# A nanobody against a PC4-domain protein from Stentor coeruleus

The nanobody covers a patch of β-strands and adjoining loops, where aromatic side chains sit among several basic residues and a glutamate. This surface belongs to a Stentor coeruleus protein containing a transcriptional coactivator p15 (PC4) C-terminal domain. All structures and binding effects described here come from computation, not from experiment.

Target sequence: MDNEENKIQLSSQRFVEASKFRGKTYISIREFYEDPEGNLKPGKKGISLTIDQWKKLCENIHKIDRMIDRLDI

Starting nanobody (VHH): QVKLQESGGGLVQPGGSLRLSCASSVPGFSLLDFGWYRQAPGKQRELVAGISSHMIIEYADSVKGRFTISRDDAKNTVFLQMNSLTTEDTAVYYCNAERRTSSVDLDYWGQGTQVTVSS

This is the structural model for those sequences.
């Protein structure tokens, strides 16, 4: 059984992952890069959300969809 | 003989800036979580800023907006940029590195670098 990461790929370089730091869980949306050893590593470009911020984002998904709908195509 | 070496401390006037560096010779730099801690005379050591191997960053409330932690995995170095310093920032600043394992969490500490904010 593999050690597949709990990453969700959004694009060729962007992933969503959860990780712990100092006993807290964070949701990260960021670019990954390949280190010299060939491993995918999280990079400096991105954002990290606390669980509370993630929940707030989820509660407001419909408002984000409306923002998208209001933009010109 | 694994160590962290801090540098960049010194005497600075209020409102000034300093940049601290922590050079690490601990194997597997990219897998380590780092923190800057400080201890003023008569006080407990407190976390100032932390940065995980997954680029999660935390700051103490007292330094948010003034201090910036960063890491350069190619140089095996962690930085703390300290701006808008006040006398309350006077302390010895310590670099910390952690590696979590299945059996034992490992901690590494530097010897510290003195920061003195004084007019």
């Amino acid at each position: 059984m593999d050690n597949e990461e709990n990453k969700i790929q959004l694009s060729s370089q962007r992933f969503v992952e959860a990780s712990k730091f100092r006993g807290k869980t964070y949701i990260s949306i960021r670019e990954f890069y390949e280190d010299p050893e060939g491993n995918l590593k999280p990079g400096k470009k991105g954002i990290s959300l606390t669980i509370d911020q993630w929940k707030k984002l989820c509660e407001n998904i419909h408002k984000i969809d409306r923002m998208i709908d209001r933009l010109d195509i | 003989q694994v160590k962290l070496q801090e540098s960049g401390g010194g005497l600075v006037q209020p409102g000034g800036s300093l940049r601290l560096s922590c050079a690490s010779s601990v194997p597997g730099f990219s897998l380590l979580d780092f923190g800057w801690y400080r201890q003023a005379p008569g006080k407990q050591r407190e976390l100032v800023a932390g940065i995980s191997s997954h680029m999660i960053i935390e700051y103490a409330d007292s330094v948010k907006g003034r201090f910036t932690i960063s890491r350069d995995d190619a140089k095996n170095t962690v930085f703390l940029q300290m701006n808008s310093l006040t006398t309350e920032d006077t302390a010895v600043y310590y670099c910390n590195a952690e590696r979590r394992t299945s059996s034992v969490d490992l901690d590494y500490w530097g010897q510290g670098t003195q920061v003195t904010v004084s007019s």

Numbering is sequential along each chain and follows no antibody scheme. Each variant is built on, and compared with, the best design so far, called the template.

## CDR2 and the target's aromatic patch

M55E with E58Q, both in CDR2, yields a binder predicted to grip the target far less firmly than the starting template. The binder's Met55 originally lies against target Pro42 and Lys44, while its Glu58 contacts Phe21, hydrogen-bonds to Tyr26 and forms salt bridges with Arg22 and Lys24. The variant has no reliable docked position, and the two effects cannot be separated.

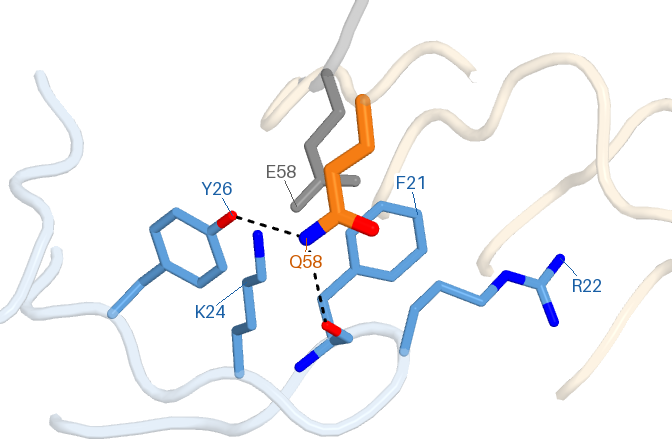
E58Q beside target Phe21, Arg22, Lys24 and Tyr26, with the old side chain gray, the new one orange and target residues blue. In every panel, a dashed line is a polar contact in that particular model; the text goes by what most predictions agree on, which may be fewer bonds.

S52G is worth a look, because it impairs predicted binding. Ser52 in CDR2 rests against target Phe21, which glycine only grazes. Even this small side chain seems to provide useful packing.

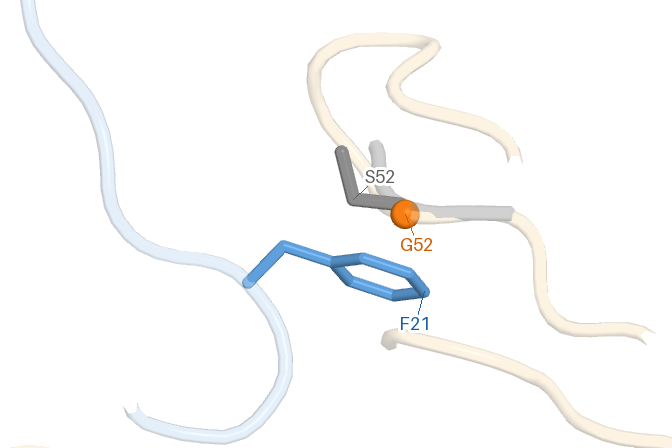
S52G beside target Phe21.

Probably, S30D with S53Y leaves the nanobody binding much less tightly. Ser30 in CDR1 and Ser53 in CDR2 only brush target Lys41 and Pro42, respectively. No dependable complex emerges, and such faint original contacts do not explain why.

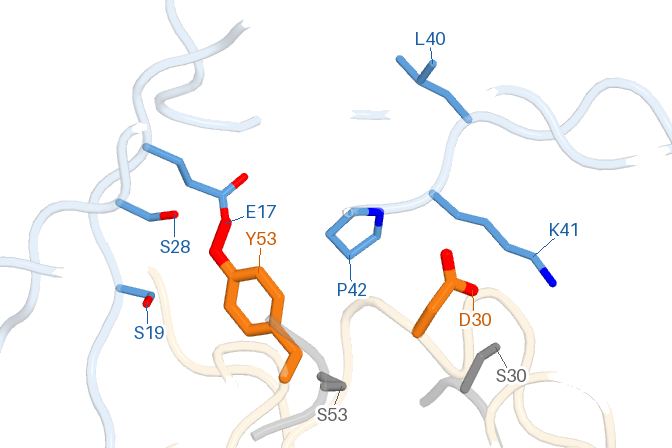
S30D and S53Y, with target residues including Glu17, Lys41 and Pro42.

For G50M with S52L, the predicted interface is far weaker than the template's. The binder's Gly50 skims target Phe21 and its Ser52 sits against that ring. With both enlarged, the nanobody finds no convincing placement, perhaps because of crowding.

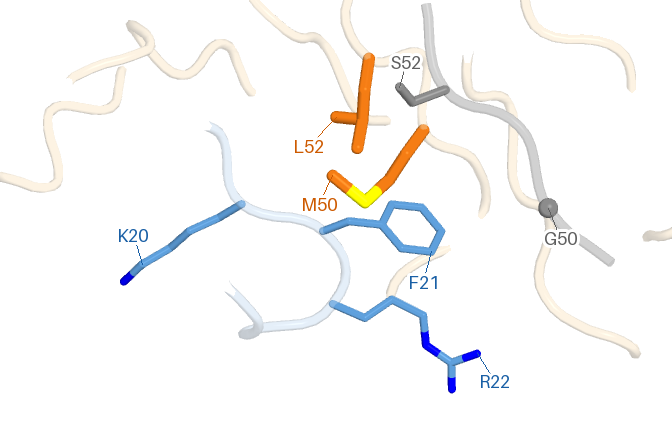
G50M and S52L near target Lys20, Phe21 and Arg22.

Variant S52K behaves in the model as a severely compromised binder. Serine's contact with target Phe21 gives way to an uncertain binding arrangement. Taken with the glycine result, this suggests a snug pocket of space that a long, charged side chain cannot use.

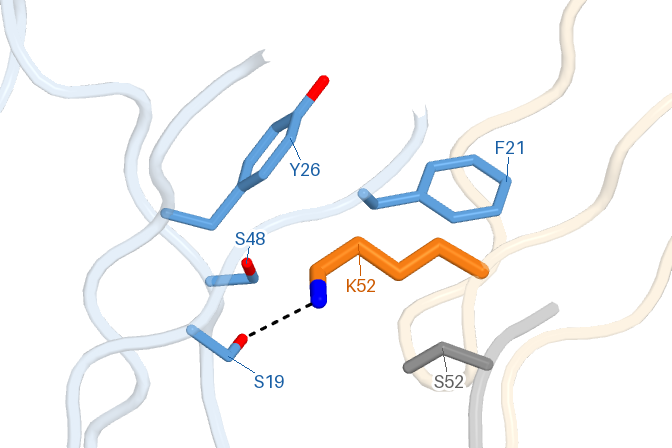
S52K among target Ser19, Phe21, Tyr26 and Ser48.

E58V yields a binder predicted to grip the target more firmly. Valine keeps the contact with target Phe21 but gives up both salt bridges and the contacts with Tyr26. Meanwhile, the backbone of binder Met55 gains a hydrogen bond to target Arg30. A compact nonpolar group may suit the aromatic ring and let CDR2 settle differently, while exposed salt bridges often contribute little. This variant becomes the template.

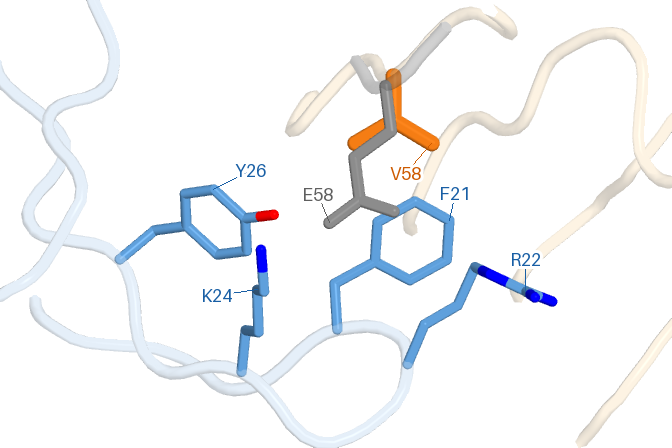
E58V beside target Phe21, Arg22, Lys24 and Tyr26.

## Contacts around target Glu17, Lys41 and Pro42

H54R with D105N merits attention, because it improves predicted binding. His54 in CDR2 hydrogen-bonds to target Glu17 and lies against it and Ser19. Arginine makes a salt bridge with Glu17, keeps Ser19 and reaches Pro42. Position 105 in CDR3 has no lasting target contact as either residue. The new charge pair is a plausible cause, although neither substitution is tested alone. Both join Val58 in the template.

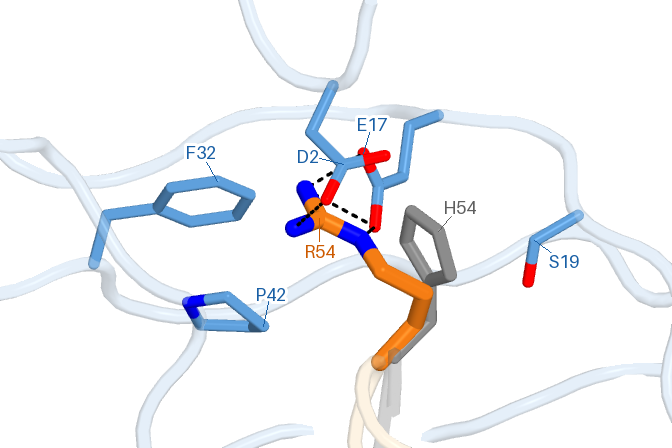
H54R with target residues including Glu17, Ser19 and Pro42.

S30K with I51G probably loosens binding. In the current template, binder Ser30 hydrogen-bonds to target Lys41; lysine loses that contact and brings a like charge. Position 51 in CDR2 only grazes target Phe21 before and after, but glycine could unsettle the strand. Either change may be responsible.

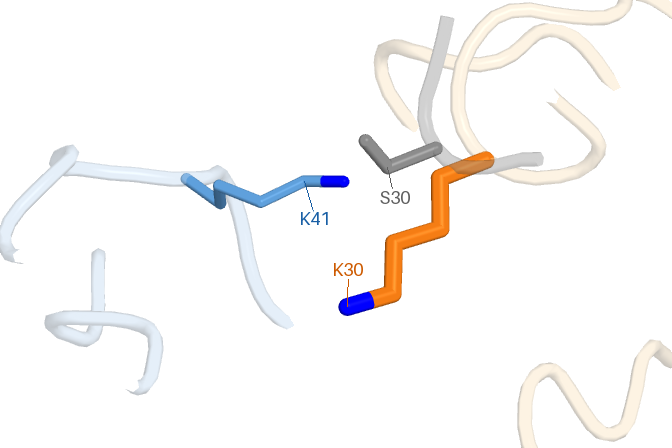
S30K near target Lys41.

With R54K, the interface is likely weaker than the template's. Lysine preserves the salt bridge to target Glu17 but loses Ser19 and Pro42, even as binder Ile56 picks up target Ser48. Charge alone appears insufficient, and arginine's broad, flat guanidinium group may supply the additional packing.

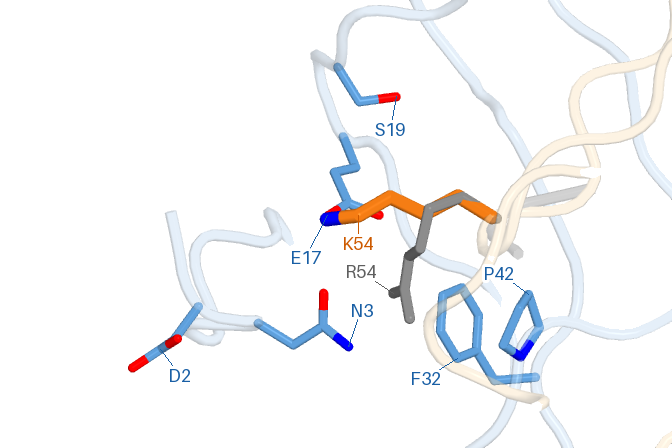
R54K with target residues including Glu17, Ser19 and Pro42.

The M55Q and I56M variant is modelled as a much poorer binder. In the template, binder Met55 lies along target Arg30, Pro42, Gly43 and Lys44, and Ile56 meets Phe21 and Tyr26. Making the first more polar and the second more flexible alters two packing sites at once, and no trustworthy complex results.

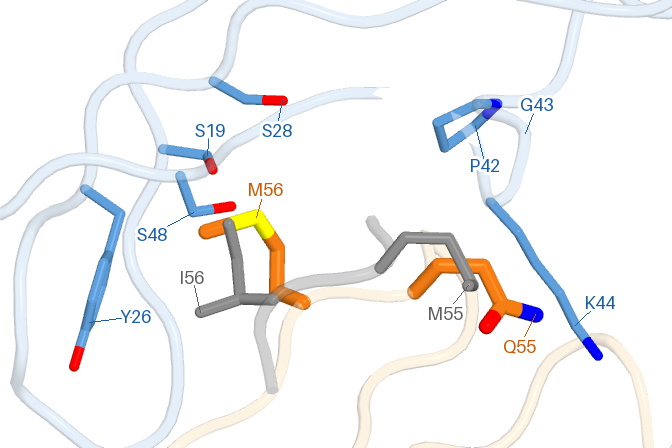
M55Q and I56M with target residues including Tyr26, Pro42, Gly43 and Lys44.

R54G gives a binder expected to hold the target far less firmly. The salt bridge to target Glu17 and the packing on Ser19 disappear, leaving only glancing contact with Arg30 and Pro42. Binder Ile56 again reaches target Ser48. The larger loss than with lysine suggests that both charge and packing count here.

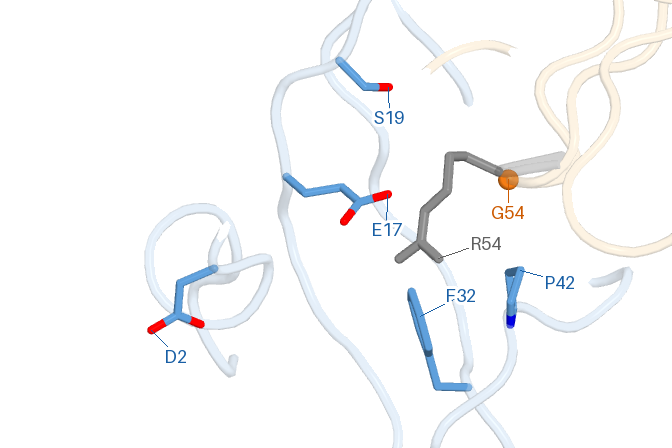
R54G with target residues including Glu17, Ser19 and Pro42.

## The binder residues around target Phe21

S52P with S53R deserves a look, because it sharply impairs predicted binding. The binder's serines originally rest on target Phe21 and brush Pro42, respectively, whereas the variant has no settled placement. Proline may distort CDR2, or arginine may be too bulky.

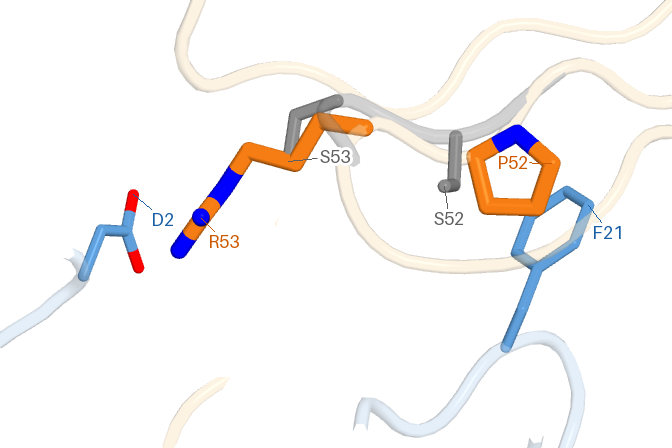
S52P and S53R laid onto the earlier design's pose, near target Asp2 and Phe21.

I51F probably leaves the nanobody binding less tightly. Both isoleucine and phenylalanine make only marginal contact with target Phe21, so the contacts do not explain the decline. The larger ring might disturb the nanobody's own packing beneath CDR2.

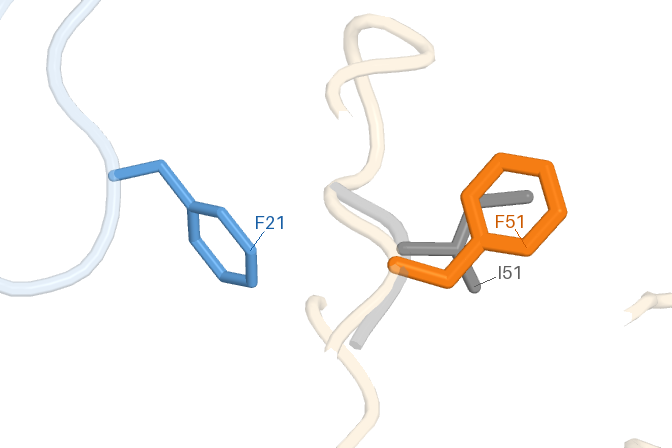
I51F near target Phe21.

For F34Y in CDR1, the predicted interface is about as good as the template's. Either ring makes minimal contact with target Phe21, and the added hydroxyl finds no partner on the target. The template keeps Phe34.

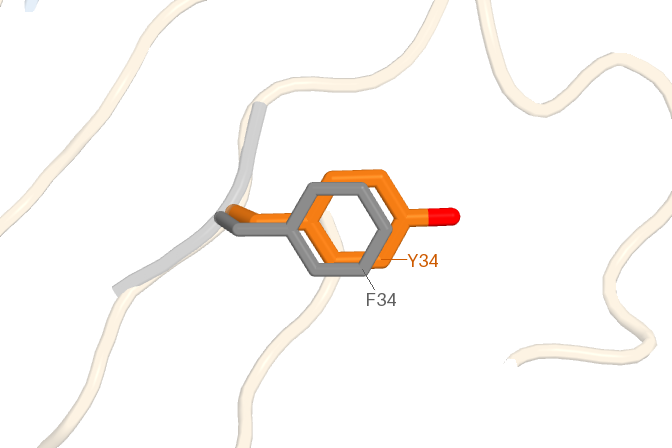
F34Y, with no target residue close enough to be drawn.

## The target's Pro42–Lys44 stretch and neighboring contacts

Variant M55Y behaves in the model as a binder roughly equivalent to the template. Tyrosine retains the backbone hydrogen bond to target Arg30 and the packing against Arg30, Gly43 and Lys44, though it loses Pro42. A ring can apparently cover this stretch about as well as methionine, which stays in the template.

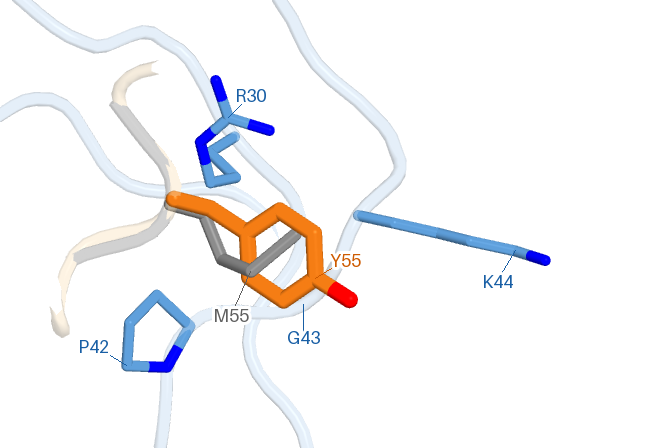
M55Y beside target Arg30, Pro42, Gly43 and Lys44.

S52Y with I56M yields a binder predicted to grip far less firmly. Both original CDR2 residues lie against target Phe21, and Ile56 also meets Tyr26. The variant cannot be docked with confidence. Crowding at position 52 would fit the earlier results, but Met56 may contribute too.

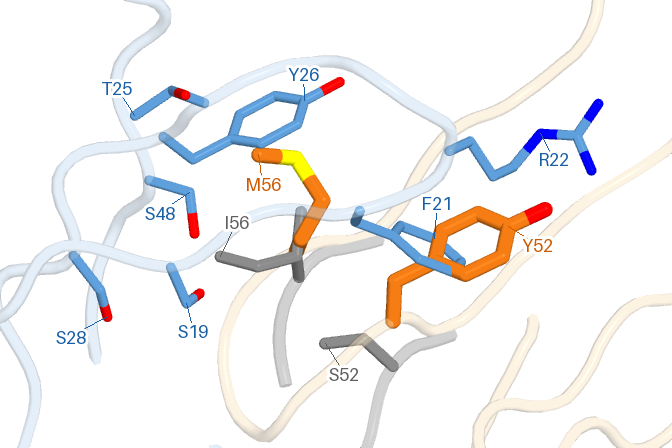
S52Y and I56M laid onto the earlier design's pose, with target residues including Phe21 and Tyr26.

S30G with M55N is worth examining, because it weakens predicted binding. Glycine loses the hydrogen bond to target Lys41. Asparagine keeps the backbone bond to target Arg30 and adds a hydrogen bond to the Gly43 backbone, but loses methionine's packing. Elsewhere, binder Ile56 gains target Ser48, the binder's Arg71 makes a backbone hydrogen bond with target Lys44, and binder Arg54 leaves target Ser19. The new contacts apparently do not repay the combined losses.

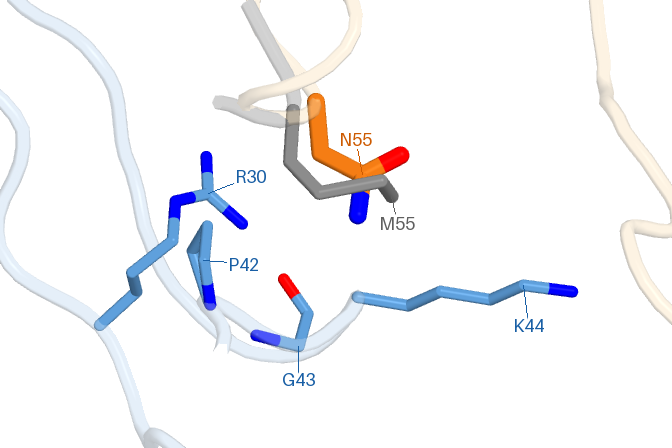
M55N beside target Arg30, Pro42, Gly43 and Lys44.

Probably, R54P with V58Q leaves binding much weaker. Proline removes the side chain that pairs with target Glu17, and glutamine puts a polar group where valine meets target Phe21. No credible complex is found, and the blame cannot be divided.

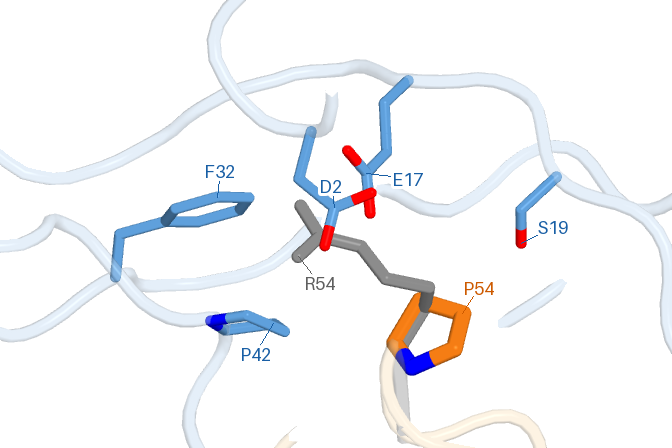
R54P laid onto the earlier design's pose, with target residues including Glu17, Ser19 and Pro42.

With L31F in CDR1, the interface is likely about equal to the template's. Neither side chain keeps a persistent contact with the target, which may explain the indifference. Leu31 is retained.

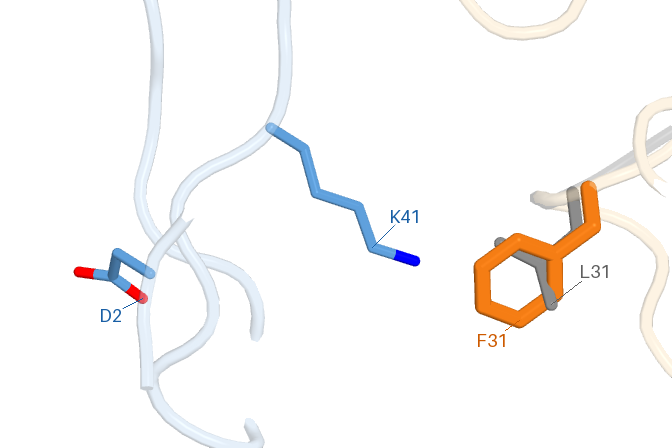
L31F near target Asp2 and Lys41.

## The assembled interface

The best design carries H54R, E58V and D105N. It is predicted to bind far better than the starting nanobody, with moderate confidence in the modelled interface.

Final sequence: QVKLQESGGGLVQPGGSLRLSCASSVPGFSLLDFGWYRQAPGKQRELVAGISSRMIIVYADSVKGRFTISRDDAKNTVFLQMNSLTTEDTAVYYCNAERRTSSVNLDYWGQGTQVTVSS

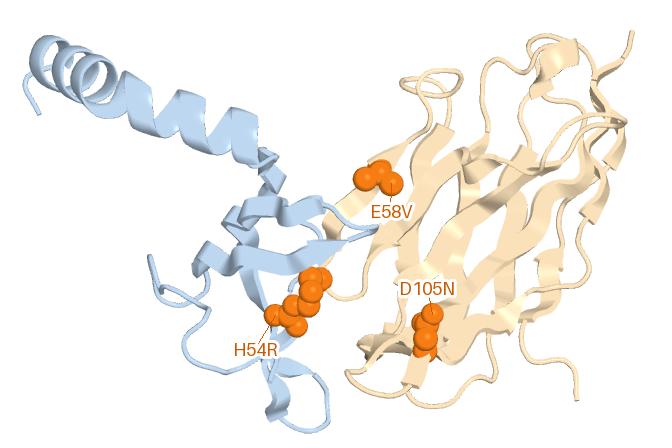
The final complex, with the target pale blue, the binder pale orange and side chains that differ from the start shown as orange spheres.

The predictions favor an interface carried mainly by CDR2. Around target Phe21, they favor small serine at binder position 52 and compact, nonpolar valine at 58, even at the cost of salt bridges. Binder Ile56 covers target Phe21 and Tyr26, though it is never varied alone. Position 54 does best with arginine, which pairs with target Glu17 while lying against Ser19 and Pro42. Position 55 accepts methionine or tyrosine along target Arg30, Gly43 and Lys44.

The supporting contacts are less well tested. Binder Ser30 hydrogen-bonds to target Lys41, Asp33 adjoins target Phe21, and framework Tyr37 and Leu47 engage target Arg22.

The predictions argue against glycine or long side chains at binder position 52, phenylalanine at 51, and lysine or glycine at 54. Glutamate, glutamine or asparagine at 55 and larger residues at 50 or 53 also call for caution, although that evidence comes only from paired substitutions.